Interviewer: The target is large ribosomal subunit protein bL17 from Synechococcus sp.: MRHRRRTPHLNKPADQRKALMRALTTALLREGRITTTKARAKAIRATTEKMITLAKDGSLAARRQALAYIYDKELVRSLFEQAPERYRDRPGGYTRILRTVRRRGDGAEMAVIELV

The starting minibinder is: DEEDEEDEEDEEDFTPEERAELRIARKLRREFRKRGFSAKEAKKVIIARLRKYKAEYPDLTPEEIRAMINFGEDMLALAYQEDPEVLEAIRRAA

Here is the predicted structure of the unmutated complex.
């Protein structure tokens, strides 16, 4: 391919992996649960719980951090409205990982990660 | 428009697995329709992205692929608000 314009977000494998992690985090917050590999579930747990902690904080700075990671403005607004009440009595541990059966094709360890 | 009347054309254009993905992707198809894509164009764009992500990440589940497609649409929606040329890029991807 001749001299194409580059975008810094998705031009490299590392950027594509970061996009996958952000997409899965966004999907988990939107859907409440997703099924993925055990490794991916562990990786997105930290970022998902960080987003919920930001939503409990509720400051403008916290909201800007969340919007820098999650592009869906309506999801962020809903999260910031619901998280202080939903997780009022939890200082952490906002997600749960449950192992499921291995995937038949490649035998990958699969897991469900869900919001508590 | 005529969303369900193209099932026989879908058999010519898409695999059974891809047709199953299109049935699940109704909300995403609707979002493309709101942006001026025809029903056929929306299906083609979604499947082109499905094929792309399966090639780049062969171990992604259908759920993970849908998450990637939705995330890309959220990013493009923001860019569209910032730059009118993004509309042209979206139409080229179709």
């Amino acid at each position: 391919m001749r001299h194409r314009r580059r975008t810094p977000h998705l031009n490299k494998p590392a950027d594509q992996r970061k996009a996958l992690m952000r997409a899965l985090t966004t999907a988990l917050l939107r859907e409440g649960r997703i099924t993925t590999t055990k490794a991916r579930a562990k990786a997105i747990r930290a970022t998902t719980e960080k987003m919920i902690t930001l939503a409990k904080d509720g400051s403008l700075a916290a909201r800007r951090q969340a919007l820098a990671y999650i592009y869906d403005k309506e999801l962020v607004r809903s999260l910031f409205e619901q998280a202080p009440e939903r997780y009022r009595d939890r200082p952490g541990g906002y997600t749960r990982i449950l192992r499921t059966v291995r995937r038949r094709g490649d035998g990958a360890e699969m897991a469900v990660i869900e919001l508590v | 428009d005529e969303e369900d009347e193209e099932d026989e054309e879908d058999e010519e254009d898409f695999t059974p697995e891809e047709r199953a993905e299109l049935r699940i992707a109704r909300k995403l198809r609707r979002e493309f329709r709101k942006r001026g894509f025809s029903a056929k164009e929306a299906k083609k764009v979604i499947i082109a992205r499905l094929r792309k992500y399966k090639a780049e990440y062969p171990d992604l589940t259908p759920e993970e692929i849908r998450a990637m497609i939705n995330f890309g649409e959220d990013m493009l929606a923001l860019a569209y608000q910032e730059d009118p040329e993004v509309l042209e890029a979206i139409r080229r991807a179709a």

Designer: All structures and binding changes here are computed predictions, not measurements.

Interviewer: What would you expect from M68->K in the binder?

Designer: Expect far weaker binding than the starting design, our reference. M68 rests against target L20 and A23, while the lysine variant has no reliable pose. That nonpolar patch probably accommodates a charge poorly.

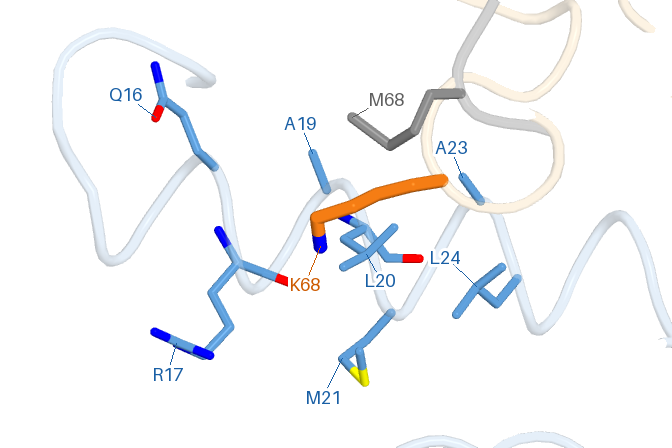
M68->K overlaid on the reference pose near target L20 and A23, with the old side chain gray, the new one orange and target residues blue. Here and below, any dashes link polar atoms that lie close in one sampled model; the text counts only contacts that most of the models share.

Interviewer: Does E56->L + E64->Q + M75->I give the target a stronger partner?

Designer: No, a far weaker one is predicted, with no dependable placement. Binder E56 grazes target Q16, M75 meets target Y71, and E64 hydrogen-bonds to target T36 and forms a salt bridge with R40. Glutamine cannot keep that bridge, though the other edits may also matter.

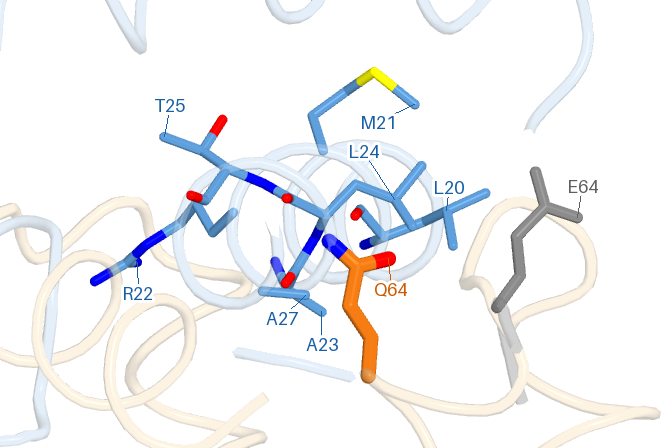
E64->Q overlaid on the reference pose near target L20, A23 and L24.

Interviewer: Would E56->Q + D59->E + Q81->Y strengthen the grip?

Designer: No, the modelled grip weakens sharply and the pose becomes uncertain. Binder E56 and Q81 contribute little contact, but D59, in a loop, pairs with target R40 and makes a backbone hydrogen bond to R103. Glutamate keeps the charge, so its extra length may be a problem.

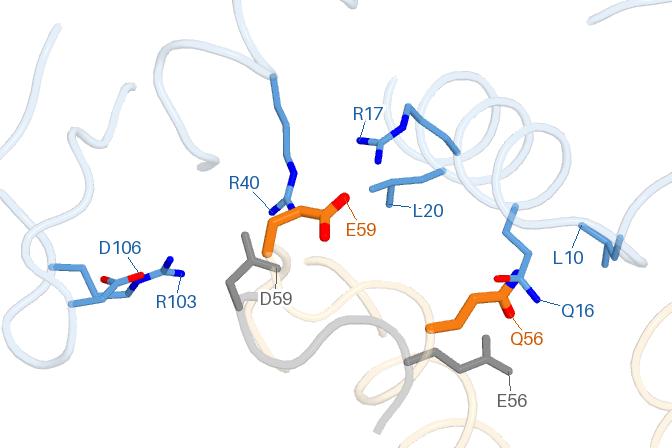
D59->E and E56->Q overlaid on the reference pose near target Q16, R40 and R103.

Interviewer: What should I expect from Y57->Q + E64->L?

Designer: Expect much weaker binding, without a trustworthy pose. The binder gives up an aromatic ring against target Q16, and leucine cannot reproduce E64's polar bonds to target T36 and R40. Either loss could be responsible.

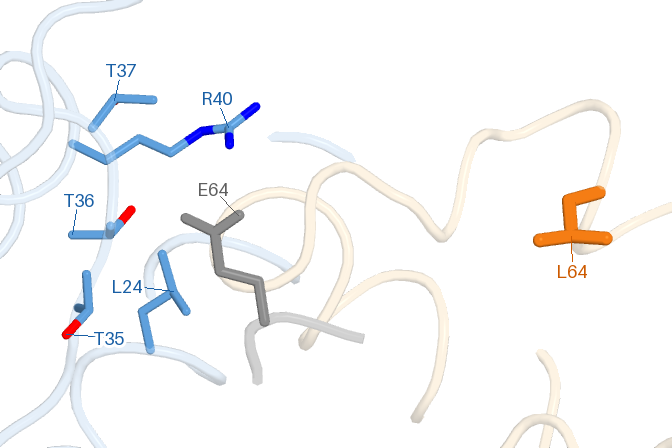
E64->L overlaid on the reference pose near target L24, T36 and R40.

Interviewer: Does E56->H + Y57->D + F71->I make a stronger partner?

Designer: No, a weaker one in the prediction, with its placement unresolved. In the reference, binder E56 and Y57 lie by target Q16, while F71 in helix 4 covers target R22, A23 and Y71. Removing two rings may cost packing.

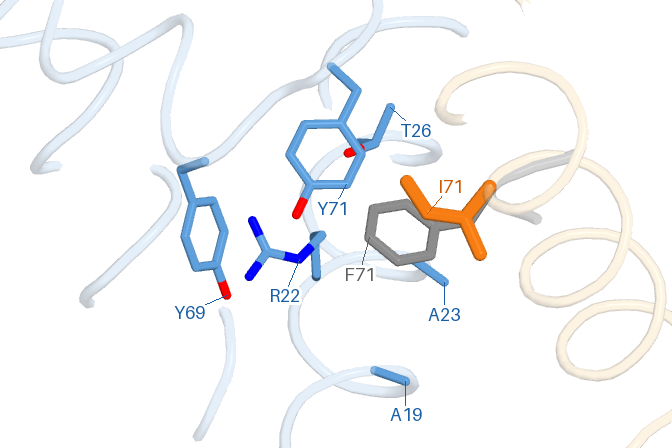
F71->I near target R22, A23 and Y71.

Interviewer: Would D59->Y alone tighten the grip?

Designer: No, predicted binding falls steeply, and no clear pose emerges. A bulky, neutral ring replaces the small acid paired with target R40, suggesting that charge, size or both matter in this loop.

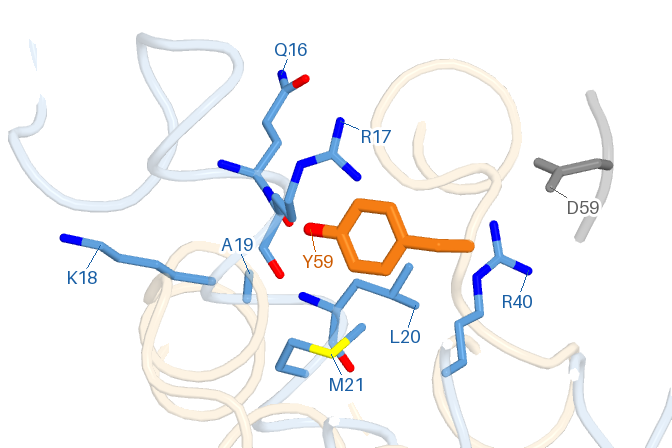
D59->Y overlaid on the reference pose near target L20 and R40.

Interviewer: What would you expect with E63->V?

Designer: Expect roughly unchanged binding, so the reference stays. Valine in helix 4 keeps the contact with target I34 but loses the hydrogen bond to T35's backbone, while binder M68 picks up target A19. That hydrogen bond looks dispensable here.

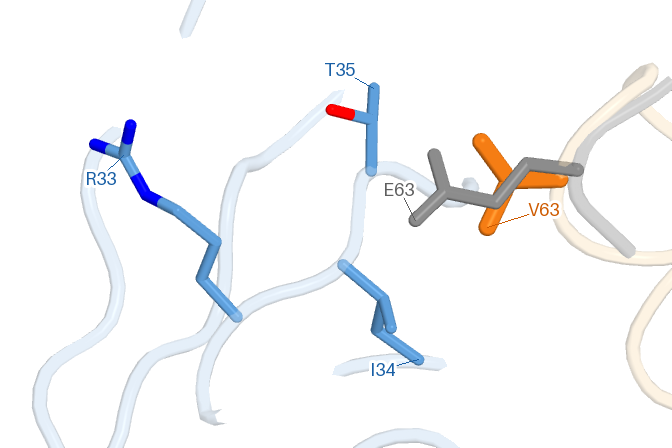
E63->V near target I34 and T35.

Interviewer: Is E63->A + M68->Q a stronger partner than the reference?

Designer: No, it is computed to be far weaker, with no convincing pose. Alanine offers less surface to target I34, and glutamine brings a polar amide toward target L20 and A23. The latter echoes the lysine result, although this variant does not isolate it.

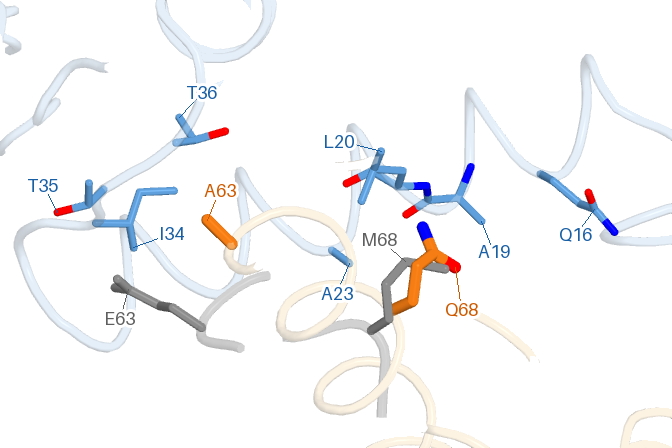
M68->Q and E63->A overlaid on the reference pose near target L20, A23 and I34.

Interviewer: Would L60->I + F71->M + L78->R strengthen the grip?

Designer: Yes, predicted binding strengthens, and this becomes the reference. Where binder L78 simply leans on target Y71, arginine hydrogen-bonds to the backbone of target L67, I70 and Y71 and reaches K73. Its long side chain ends in donors well suited to backbone carbonyls. In the shifted pose, flexible M71 keeps the phenylalanine's partners and adds target A19, while I60 only skims target L20 and R40. The gain belongs to the three edits together.

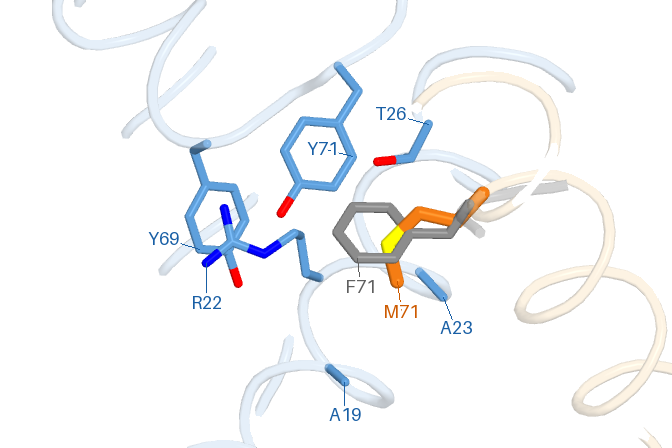
F71->M near target A19, R22, A23 and Y71.

Interviewer: What do you expect from M71->S + R78->A?

Designer: Expect about the same binding, so M71 and R78 stay. Serine retains only target A23, and alanine loses the arginine's whole network. However, the pose moves, bringing binder Y53 onto target Q16 and binder E73 onto target Y71, which may compensate.

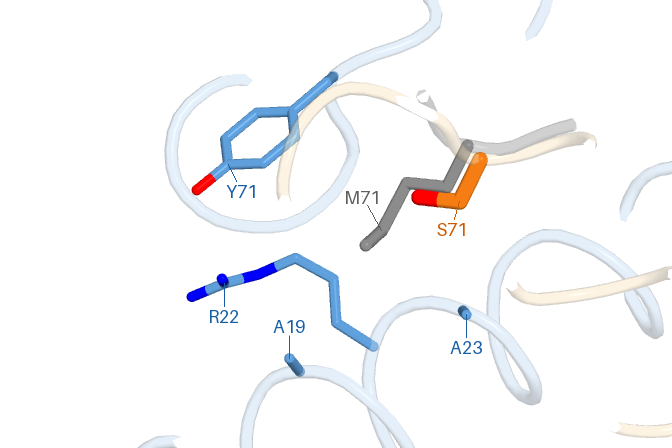
M71->S near target A19, R22, A23 and Y71.

Interviewer: Does A89->E give the target a stronger partner?

Designer: Yes, a stronger one is predicted, and E89 joins the reference. In helix 5, A89 just brushes target Y71, and glutamate makes no lasting contact. The pose shifts, but the contacts do not explain the gain.

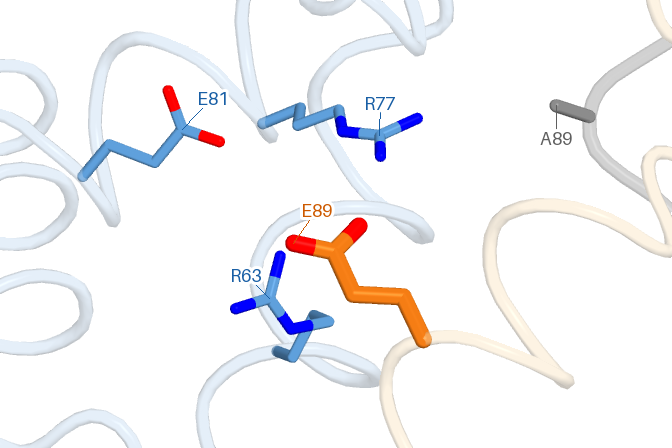
A89->E with the old binder overlaid on the new pose, showing target R63, R77 and E81.

Interviewer: Would Y57->N + E64->Q + D74->I firm up the grip?

Designer: No, the computed grip is far weaker and the pose unreliable. Binder Y57 touches target L20 and bonds to R17's backbone, while E64 and D74 pair with target R40 and R30, respectively. Removing a ring and two acids plausibly strips too much support.

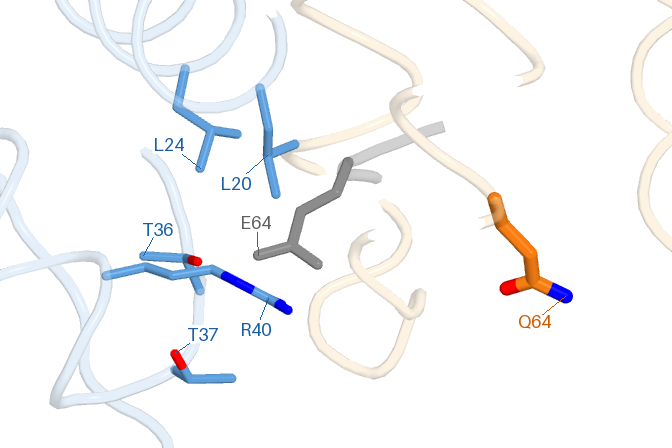
E64->Q overlaid on the reference pose near target L24, T36 and R40.

Interviewer: What would you expect if R49->L were applied?

Designer: Expect weaker binding. R49, in helix 3, is only lightly in touch with target L10, and leucine finds no steady partner as the pose moves. So small a contact change leaves the cause unclear.

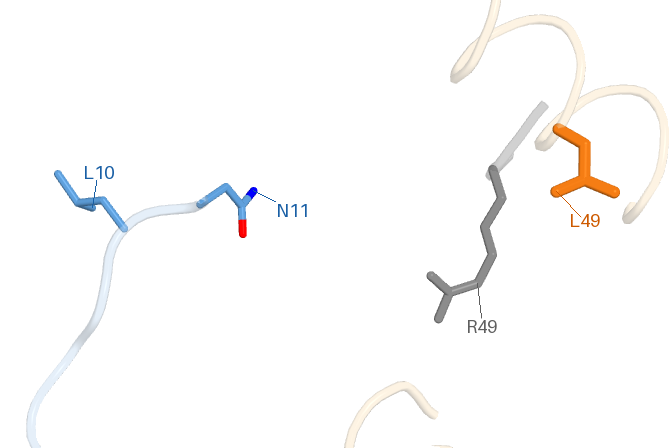
R49->L near target L10 and N11.

Interviewer: Does R49->G + M68->A make a stronger partner?

Designer: Yes, a stronger one by prediction, and both edits carry forward. G49 has no stable target contact, and A68 only grazes target A23, where methionine covers A19, L20 and A23. The binder resettles, with its Y53 gaining target L20 and its R78 gaining a hydrogen bond to target Y71's backbone. A smaller nonpolar residue may allow that fit, but glycine could contribute too.

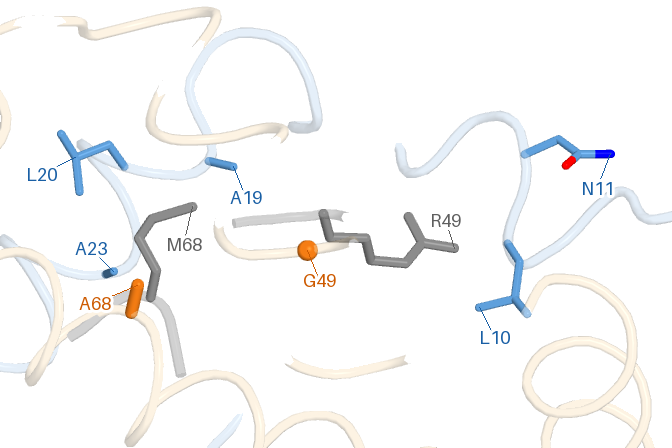
M68->A and R49->G near target L10, A19, L20 and A23.

Interviewer: Would A67->R + Q81->G strengthen the hold?

Designer: No, the modelled hold weakens greatly. Binder A67 sits against target A23, whereas arginine reaches target A27 and forms a salt bridge with E31. The pose shifts, binder E63 loses target T35, and G81 drops a faint contact with target K73. Arginine's bulk may spoil the fit, or glycine may loosen helix 4.

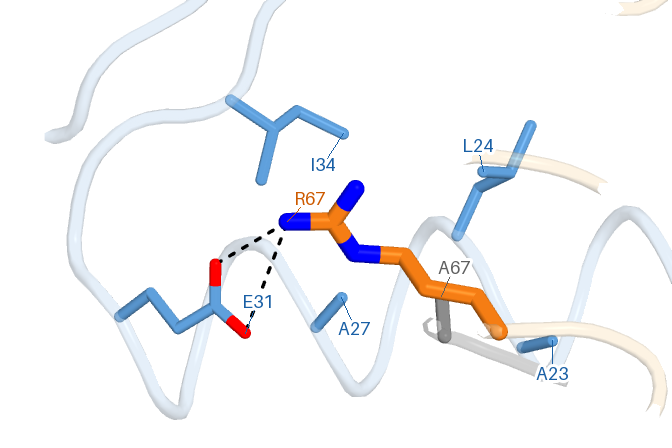
A67->R near target A23, A27 and E31.

Interviewer: What should I expect from D74->K + R78->D?

Designer: Expect far weaker binding. K74 still touches target Y71 and D72 but forfeits the salt bridge to R30, and the short D78 loses the hydrogen bonds to the target's backbone. Since an earlier variant tolerates losing both interactions, the reversed charges themselves may be the trouble.

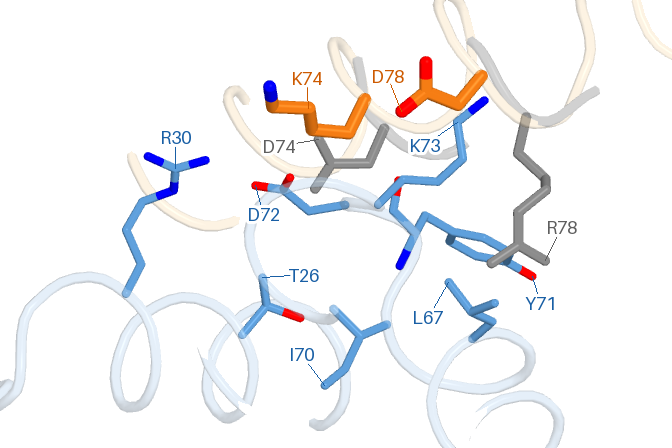
R78->D and D74->K near target R30, Y71, D72 and K73.

Interviewer: Is Y57->N + E89->A a stronger partner?

Designer: No, a much weaker one is predicted. In this reference, binder Y57 lies across target L20 and M21, and E89 now meets target T7. Asparagine keeps only L20 and alanine loses T7, so reduced packing at either site could explain it.

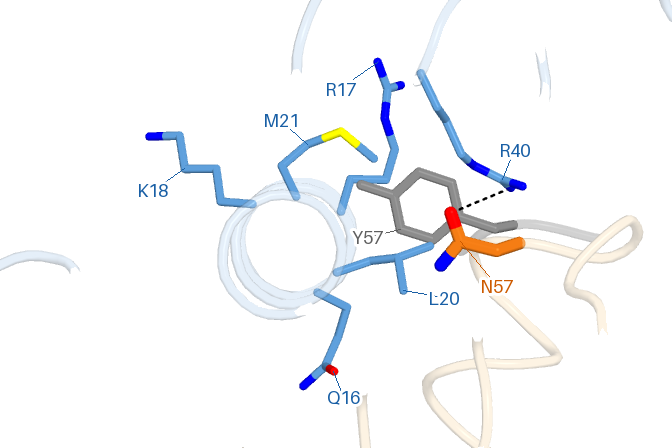
Y57->N near target L20 and M21.

Interviewer: Would E56->M + D59->I + E82->R strengthen the grip?

Designer: No, predicted binding weakens. M56 gains packing against target P13 and Q16, and I59 meets target R103, D106 and A108, with a backbone hydrogen bond to R40. But two salt bridges disappear, from D59 to target R40 and from E82 to target K73. The added packing apparently cannot repay that.

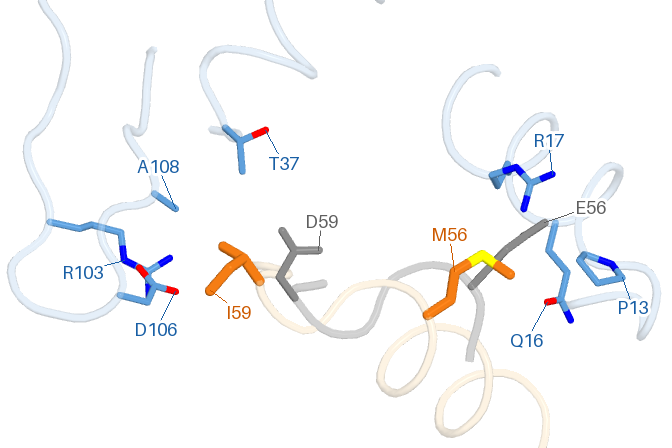
D59->I and E56->M near target P13, Q16, R103 and D106.

Interviewer: Which design ranks best overall?

Designer: The one carrying R49->G + L60->I + M68->A + F71->M + L78->R + A89->E, predicted to bind far better than the start, with a confidently modelled interface: DEEDEEDEEDEEDFTPEERAELRIARKLRREFRKRGFSAKEAKKVIIAGLRKYKAEYPDITPEEIRAAINMGEDMLARAYQEDPEVLEEIRRAA

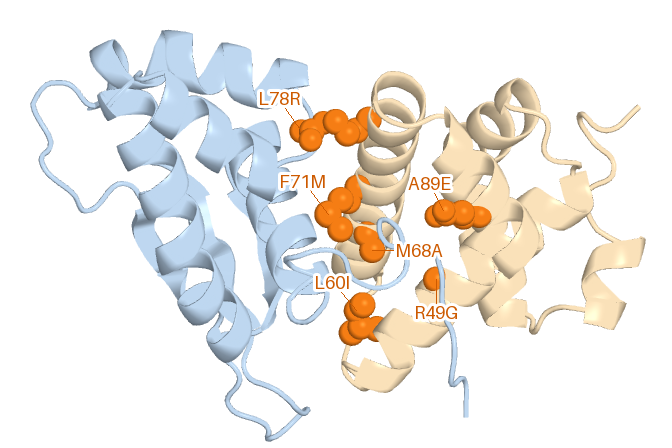
The whole final complex, with the target pale blue, the binder pale orange and side chains that differ from the start as orange spheres.

Interviewer: What does this target want from a binder?

Designer: The predictions favor acids facing its basic residues: binder D59 and E64 at target R40, D74 at target R30, and E82 at target K73. Of these, only D59 is tested alone.

Against the target helix spanning A19 to A23, they favor aromatic Y53 and Y57, nonpolar I60 and M71, and small residues at binder positions 67 and 68. Around target Y71, binder M75 supplies packing and R78 bonds to the backbone, although M71 and R78 can be trimmed together at little predicted cost. Binder E89 is favored for unclear reasons, and position 63 tolerates valine.

They disfavor charged or polar residues at binder position 68 and replacements for D59. On the evidence of combined edits, they also argue against neutralizing E64, shrinking Y57, placing a bulky residue at 67, or reversing the charges at 74 and 78.